Researcher: The target is a 3'-5' exonuclease domain-containing protein from Brassicaceae, possibly just one domain of it: MYRPPLYKLGGARIQTTVVYKSNNDPIDDIVQTFLSNAGNKKKIIGLRTERAQNERRKYQTALLQLCDGDHCLIVQVPEDKNLPHSLFNFLNLPDFSFVGIGINKTLANLENEIGLTCSNAVEVGSSSWDLLNKTEKKCRIVRKFVSVTKPTSAISQDWKYLFFPNQIELATANCLLCIQNWEHAHGYKLIDSRRLFVFFSFFV

The starting binder is a nanobody of 116 residues: EVQLQASGGGLVQAGGSLRLSCAASRSLSSFISMGWYRQAPGKQRELVASISSSGITLYPDSVKGRFAISRDNAENTVYLQMNSLKPEDTAVYYCNTMDSRARQFWGQGTQVTVSS

The two are predicted to dock like this:
């Protein structure tokens, strides 16, 4: 028997859909899933990218991830950069907020490389993200709620290739962190999250 | 719809070898990766070996150099050759496959026990 692509990441259960070289049928369905999720009352979507070197050794966007806390969409950016209008329209809906760590640079890269824009972007990790980049020890609280498996070879860490379940889990976890950072900053789920220890409210 | 049948486990002395087999009910060409995981009592399931449809392999450091994953497309079978076995390799071993939509399919486990 097969199982749905469900990832258990800390206290979260994320159903992840991956679109390889997107020719797009699953993208429309998952966008509709995001639009119809009544449980996402605040209309918050985690937004993340992963970058890899192309044939000219220039880094470019390899993956785009979107997550609503229940579902994650991972899109492998196609060589022709052609993505469906539903994704473009979704990123520009006025009712949704797209939250990310380092999101302004991410969106600048997306616009420059593939023409995607996002109308309502929210930075959620400028302090946490900066601390993680400089010293991971200071930012470990955020990361300890995500179960990730570190690949053991350079190939498995290269986002140019998306062959292995542990890469899918990591990409999902990276996007989920954006939502968890937003929830931490706004007090949602801090009381109910065993991974954040409900008593982190002492950091008020 | 995908059924995976794992076999080849058993009791072996430290330093010994075993070969696990995983027969798939569908052509291996329908998967973009195949792999083996293990779970010891009281521990989380962990990756042991994976191979992509293009032949790229992935191993954690704990087994690298001792274990080798391979496949036989004609027999729809994935293999794990385990050499230089240690007592800490004792676990239930599970095979898995992943298709082009990143859906994962799991076999039942096969017990490997390495005595000291």
């Amino acid at each position: 028997m097969y199982r749905p692509p469900l990832y258990k990441l800390g206290g979260a259960r994320i159903q992840t859909t991956v679109v390889y070289k997107s020719n797009n049928d699953p993208i429309d369905d998952i966008v509709q899933t995001f639009l119809s999720n009544a449980g996402n009352k605040k209309k918050i979507i985690g937004l993340r990218t992963e970058r890899a070197q192309n044939e000219r050794r220039k880094y470019q966007t390899a993956l785009l991830q979107l997550c609503d806390g229940d579902h994650c969409l991972i899109v492998q950016v196609p060589e022709d950069k052609n993505l469906p209008h539903s994704l473009f329209n979704f990123l520009n809906l006025p009712d949704f907020s797209f939250v990310g760590i380092g999101i302004n640079k991410t969106l600048a890269n997306l616009e420059n490389e593939i023409g995607l824009t996002c109308s309502n972007a929210v930075e959620v990790g400028s302090s946490s993200w900066d601390l993680l980049n400089k010293t991971e020890k200071k930012c470990r609280i955020v990361r300890k709620f995500v179960s990730v498996t570190k690949p053991t070879s350079a190939i498995s860490q290269d986002w140019k290739y998306l062959f292995f379940p542990n890469q899918i889990e990591l990409a999902t976890a990276n996007c989920l962190l954006c939502i968890q950072n937003w929830e931490h900053a706004h007090g949602y789920k801090l009381i109910d999250s065993r991974r954040l220890f409900v008593f982190f409210s002492f950091f008020v | 719809e995908v059924q995976l049948q794992a076999s080849g486990g058993g009791l072996v002395q430290a330093g010994g070898s075993l070969r696990l087999s995983c027969a798939a009910s569908r052509s291996l060409s329908s998967f973009i990766s195949m792999g083996w995981y293990r779970q010891a009592p009281g521990k989380q399931r962990e990756l042991v070996a994976s191979i992509s449809s293009s032949g790229i392999t992935l191993y954690p450091d704990s087994v690298k150099g001792r274990f080798a994953i391979s496949r036989d497309n004609a027999e729809n079978t994935v293999y794990l050759q385990m050499n230089s076995l240690k007592p800490e390799d004792t676990a239930v071993y599970y095979c898995n496959t992943m298709d082009s939509r990143a859906r994962q399919f799991w076999g039942q486990g096969t017990q490997v026990t390495v005595s000291s």

How does it sit on the target?

Modeller: Every structure and outcome here is a computed prediction, with no assay behind it. Numbering is sequential along each chain and follows no antibody scheme.

The binder's Ser33 in CDR1, Ser50, Ser52, Ile56 and Leu58 in CDR2, and Met98 in CDR3 gather around target Phe164. Ser33 hydrogen-bonds to the backbone of target Phe163, a residue that Ser52 and Ile56 also touch, while Met98 reaches target Pro165 and Ile168. Binder Ile32 rests on target Tyr20, and binder Ala102 on target Val18. Binder Gln104 lies against target Pro165 and hydrogen-bonds to target Tyr7.

Researcher: The first round makes p.Asn96Ile and p.Gln104Glu in the binder's CDR3. What happens?

Modeller: The variant is a far poorer predicted binder. Asn96 only grazed target Pro165, while Gln104 engaged both that proline and target Tyr7. The variant has no reliable pose, so neither the added hydrophobic group nor the new negative charge can be singled out. The start remains the working design.

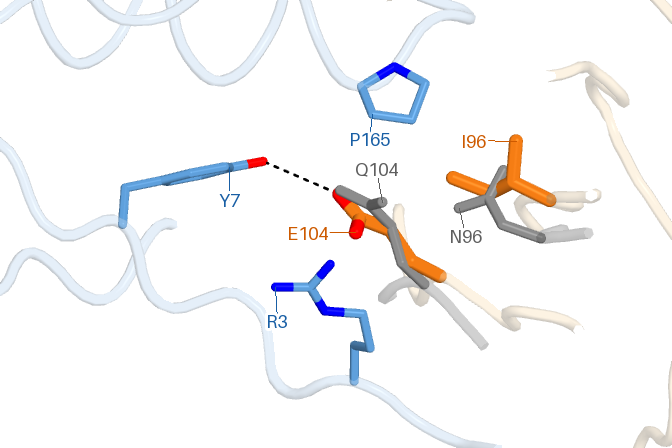
Binder edits p.Asn96Ile and p.Gln104Glu, with old side chains in gray, new ones in orange, and target Arg3, Tyr7 and Pro165 in blue. Dashes in these pictures mark polar contacts in a single prediction; the discussion ignores those that don't recur across predictions.

Researcher: What about p.Ser50Tyr in CDR2?

Modeller: It is expected to hurt badly and is dropped. The small serine sits directly against target Phe164, and with tyrosine the binder cannot be placed with confidence. Probably there is no room for another ring there.

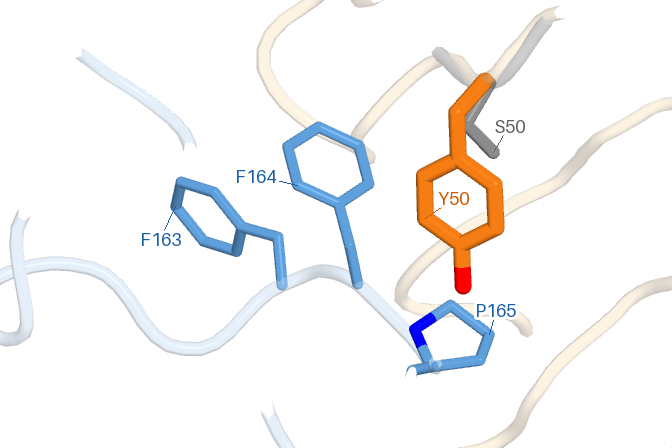
The p.Ser50Tyr variant laid onto the earlier pose, with target Phe163, Phe164 and Pro165.

Researcher: And p.Ile32Leu in CDR1 with p.Ala102Val in CDR3?

Modeller: This pair outperforms the start in silico and becomes the working design. Leu32 rests on target Tyr20, as isoleucine did. Where Ala102 met only target Val18, valine also reaches target Pro5, Tyr20 and Ile168. Its two extra methyl groups plausibly fill that hydrophobic patch better, though the round doesn't separate the edits.

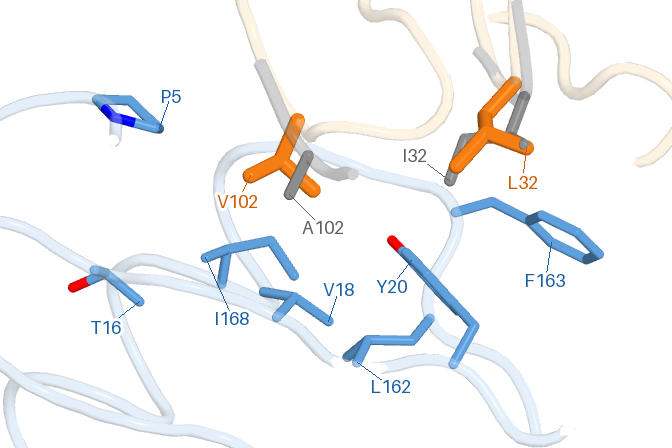
Edits p.Ile32Leu and p.Ala102Val, with target Pro5, Val18, Tyr20 and Ile168.

Researcher: How do p.Ser33Lys in CDR1 and p.Ser52Gly in CDR2 fare?

Modeller: They are predicted to destabilize the complex severely, so both serines stay. Each touched target Phe164, and Ser33 bonded to the backbone of target Phe163. No trustworthy pose emerges afterwards. A long, charged lysine may not fit, or glycine may loosen the loop.

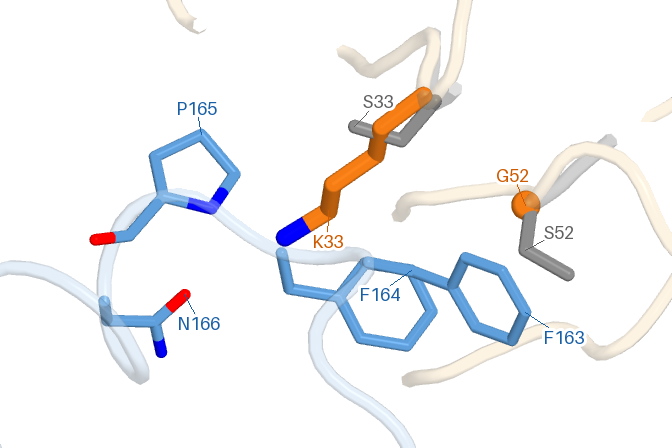
Edits p.Ser33Lys and p.Ser52Gly laid onto the earlier pose, with target Phe163, Phe164 and Pro165.

Researcher: What comes of p.Ser33Gly together with p.Arg103Trp in CDR3?

Modeller: A much poorer predicted binder, which is set aside. Glycine lacks the hydroxyl that Ser33 offers the target backbone, and tryptophan puts a broad ring where Arg103 lay against target Tyr2. Either could be responsible, and the variant's placement is too uncertain to show new contacts.

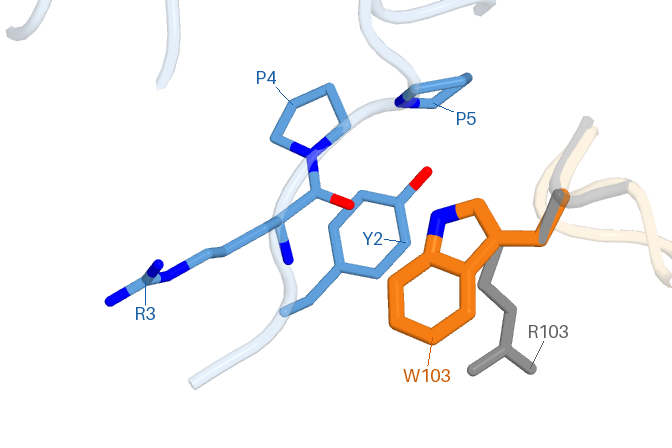
Edit p.Arg103Trp laid onto the earlier pose, with target Tyr2, Arg3, Pro4 and Pro5.

Researcher: The next round combines p.Ile56Thr and p.Leu58Tyr in CDR2.

Modeller: That underperforms by a wide margin in silico and isn't kept. Ile56 covered target Ile155, Phe163 and Phe164, with Leu58 also on Phe164. Both replacements bring a hydroxyl to this oily surface, and tyrosine adds bulk. That may explain why no dependable pose appears.

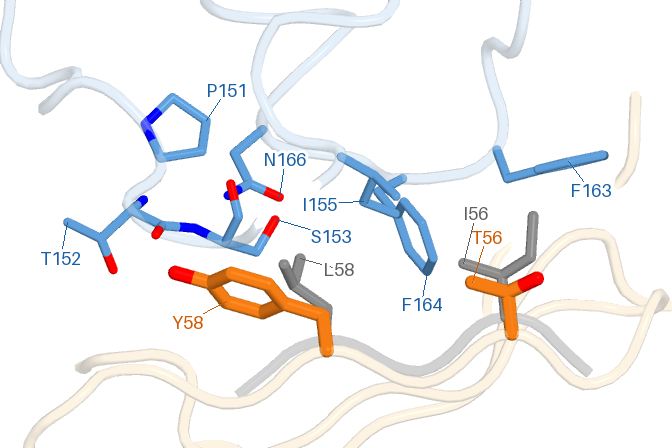
Edits p.Ile56Thr and p.Leu58Tyr laid onto the earlier pose, with target Ile155, Phe163 and Phe164.

Researcher: And p.Ile56Thr alone?

Modeller: It too is expected to hurt greatly, so isoleucine stays. The binder shifts, Thr56 instead touches target Pro94 and hydrogen-bonds to target Asp95, and binder Val102 loses target Ile168. The new bond apparently cannot make up for the lost hydrophobic cover over the two target phenylalanines.

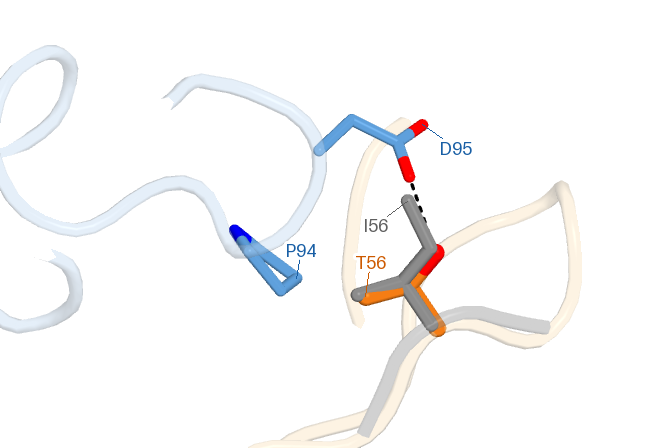
Edit p.Ile56Thr, with the old binder laid onto the new pose beside target Pro94 and Asp95.

Researcher: What do p.Ser53Asn in CDR2 and p.Arg103His in CDR3 do?

Modeller: Together they are predicted to stabilize the complex, and both join the working design. Binder position 53 only brushes target Phe163, before and after. His103 lies against target Pro5, whereas arginine lay against target Tyr2. Next door, binder Val102 loses target Tyr20 but gains a hydrogen bond from its backbone to target Tyr7. A better-seated CDR3 is a reasonable inference, although neither edit is tested alone.

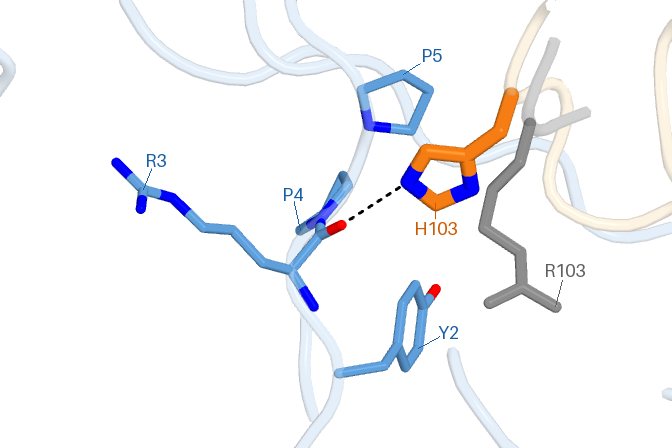
Edit p.Arg103His, with target Tyr2, Arg3, Pro4 and Pro5.

Researcher: How about p.Gln104Ile in CDR3?

Modeller: It gives a poorer predicted binder and is left behind. Isoleucine still touches target Pro165, but the pose moves, breaking binder Val102's backbone bond to target Tyr7 and parting binder His103 from target Pro5. A side chain branched close to the backbone may disturb how its neighbours sit.

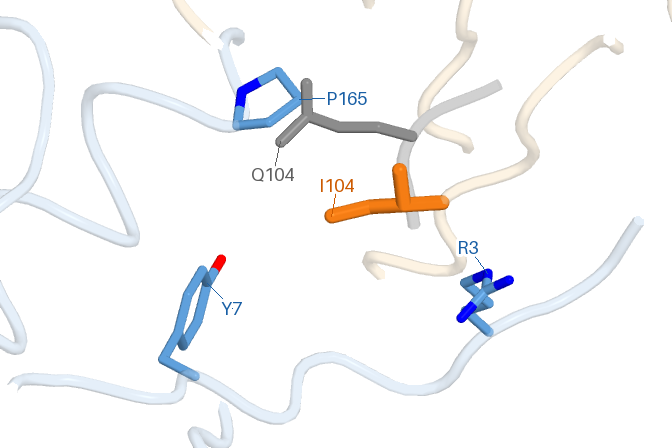
Edit p.Gln104Ile, with target Arg3, Tyr7 and Pro165.

Researcher: Then p.Ser54Asp in CDR2 with p.Val102Ala in CDR3?

Modeller: The pair underperforms the working design in silico, and neither edit is kept. Asp54 makes fuller contact with target Phe163 than serine did. Alanine, however, holds only target Val18, giving up target Pro5, Ile168 and the bond to Tyr7. The pose shifts, with binder Leu58 leaving target Ser156 and binder His103 leaving target Pro5. This fits a useful role for valine, but the new charge may contribute too.

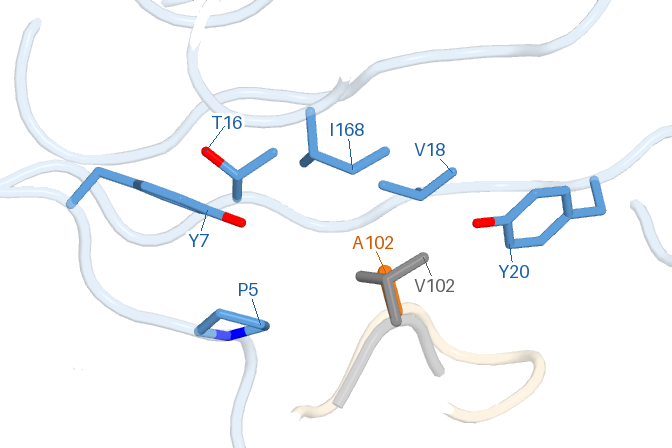
Edit p.Val102Ala, with target Pro5, Tyr7, Val18 and Ile168.

Researcher: What does p.Tyr59Arg in CDR2 do?

Modeller: It is expected to help, and it enters the working design. Neither tyrosine nor arginine makes a lasting contact with the target, and binder Leu58 loses its touch on target Ser156. The contacts don't explain this gain.

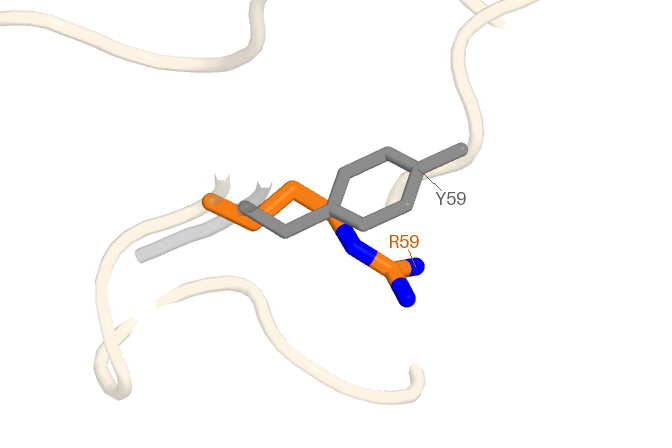
Edit p.Tyr59Arg, with no target residue near enough to draw.

Researcher: And p.Ile56Val in CDR2?

Modeller: Predicted binding is about unchanged, and the working design keeps isoleucine. Valine holds target Tyr161 and Phe164 while letting go of Phe163. Since valine and threonine are nearly the same shape, threonine's earlier penalty probably comes from polarity more than size.

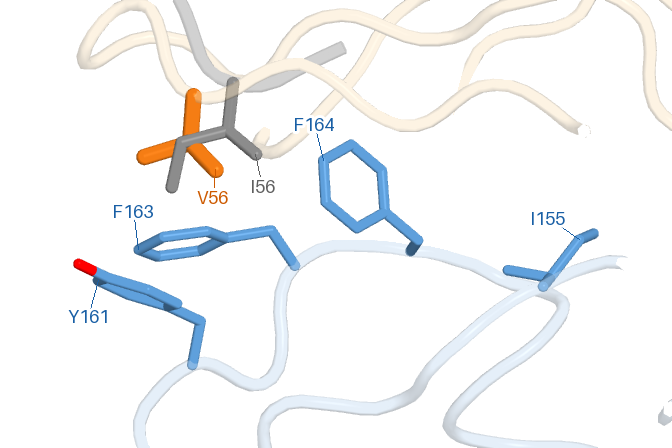
Edit p.Ile56Val, with target Ile155, Tyr161, Phe163 and Phe164.

Researcher: What about p.Ile56Tyr alongside p.Met98Leu in CDR3?

Modeller: They are predicted to destabilize the complex and are dropped. Tyr56 touches target Tyr161 and Phe163, adding a hydrogen bond to the former, but loses target Phe164. Leu98 keeps target Phe164 and Pro165 without methionine's reach to Ile168, and binder Val102 no longer nestles against target Tyr7. Thinner hydrophobic packing is a likely cause, from either edit or both.

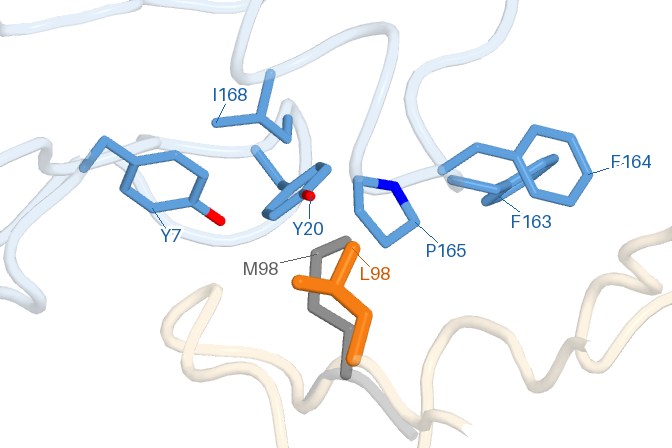
Edit p.Met98Leu, with target Phe164, Pro165 and Ile168.

Researcher: How does p.Val102Pro in CDR3 turn out?

Modeller: It underperforms heavily in silico, so valine stays. Proline retains target Val18 and Ile168 but loses Pro5 and Tyr7, including the backbone hydrogen bond. Proline has no amide hydrogen to donate and restricts the loop's shape, and either could account for this. A new contact between binder Met98 and target Phe163 doesn't compensate.

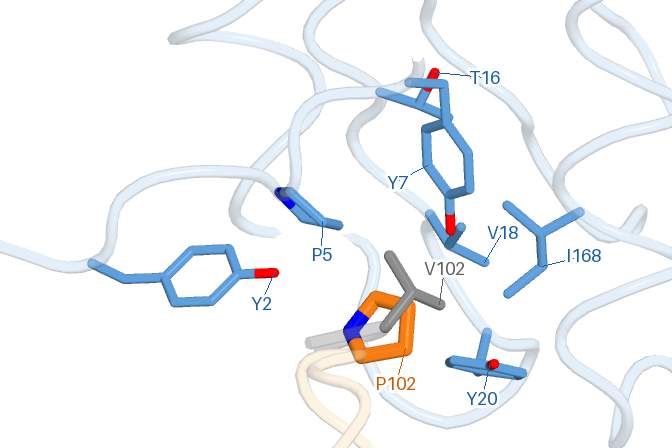
Edit p.Val102Pro, with target Pro5, Tyr7, Val18 and Ile168.

Researcher: And p.Leu58Val in CDR2?

Modeller: It performs about level with the working design in silico, and leucine is retained. Both side chains touch target Ile155 and Phe164, so the shorter hydrophobic group seems sufficient.

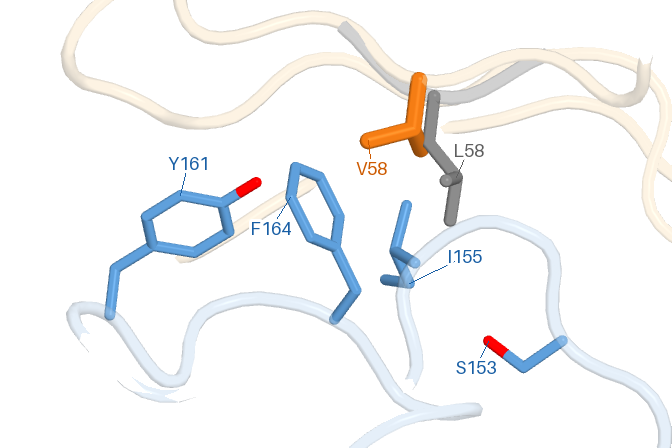
Edit p.Leu58Val, with target Ile155, Tyr161 and Phe164.

Researcher: What happens with p.Ser52Trp in CDR2 and p.His103Tyr in CDR3?

Modeller: The result is a far poorer predicted binder and isn't carried forward. Ser52 fitted against target Phe163 and Phe164, and His103 against target Pro5, but the variant finds no convincing pose. Crowding by tryptophan is plausible, though tyrosine's share is unknown.

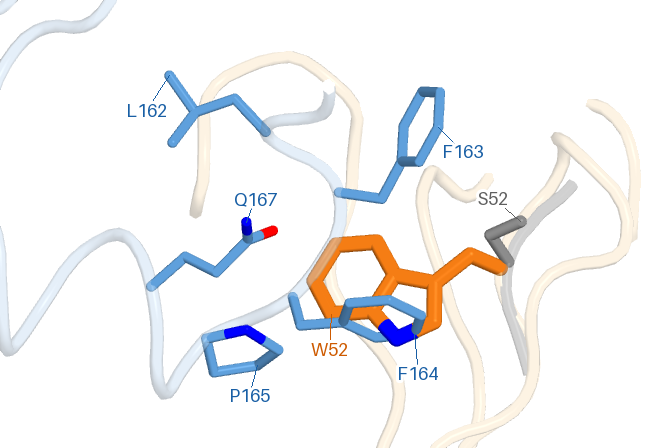
Edit p.Ser52Trp laid onto the earlier pose, with target Leu162, Phe163 and Phe164.

Researcher: Which design comes out best overall?

Modeller: The one carrying p.Ile32Leu, p.Ser53Asn, p.Tyr59Arg, p.Ala102Val and p.Arg103His. It is a far better predicted binder than the start, and its interface is modelled with confidence.

Its sequence is: EVQLQASGGGLVQAGGSLRLSCAASRSLSSFLSMGWYRQAPGKQRELVASISNSGITLRPDSVKGRFAISRDNAENTVYLQMNSLKPEDTAVYYCNTMDSRVHQFWGQGTQVTVSS

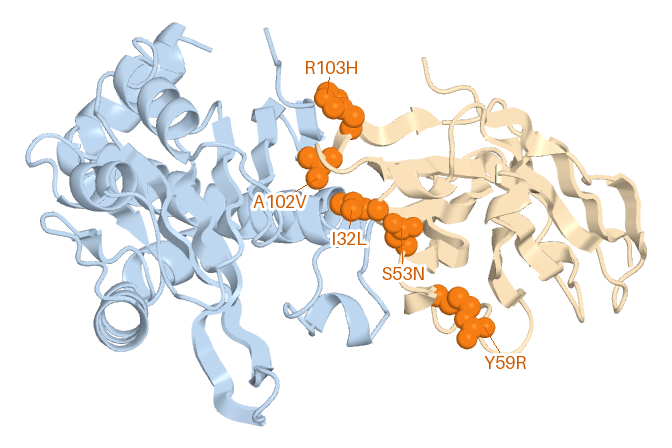
The whole final complex, with the target in pale blue, the binder in pale orange, and side chains that differ from the start as orange spheres.

Researcher: So what does this target want from a binder?

Modeller: The predictions favor a close fit around target Phe163 and Phe164. That means small serines at binder positions 33, 50 and 52, with Ser33 bonding to the target backbone, although only position 50 is tested alone. Around them go hydrophobic side chains: isoleucine or valine at 56, leucine or valine at 58, and methionine at 98. Binder Leu32 covers target Tyr20.

They also favor valine at binder position 102, filling the patch formed by target Pro5, Tyr7, Val18 and Ile168 while its backbone bonds to Tyr7. Beside it, binder Arg101, His103 and Gln104 meet target Tyr2, Pro5 and Pro165 respectively. Arginine is preferred to tyrosine at binder position 59, for no evident structural reason.

In the binder, the predictions argue against a bulky ring at 50 and probably 52, polar threonine at 56, proline and probably alanine at 102, and isoleucine at 104. In these models, a new hydrogen bond does not repay the loss of hydrophobic contact with target Phe164.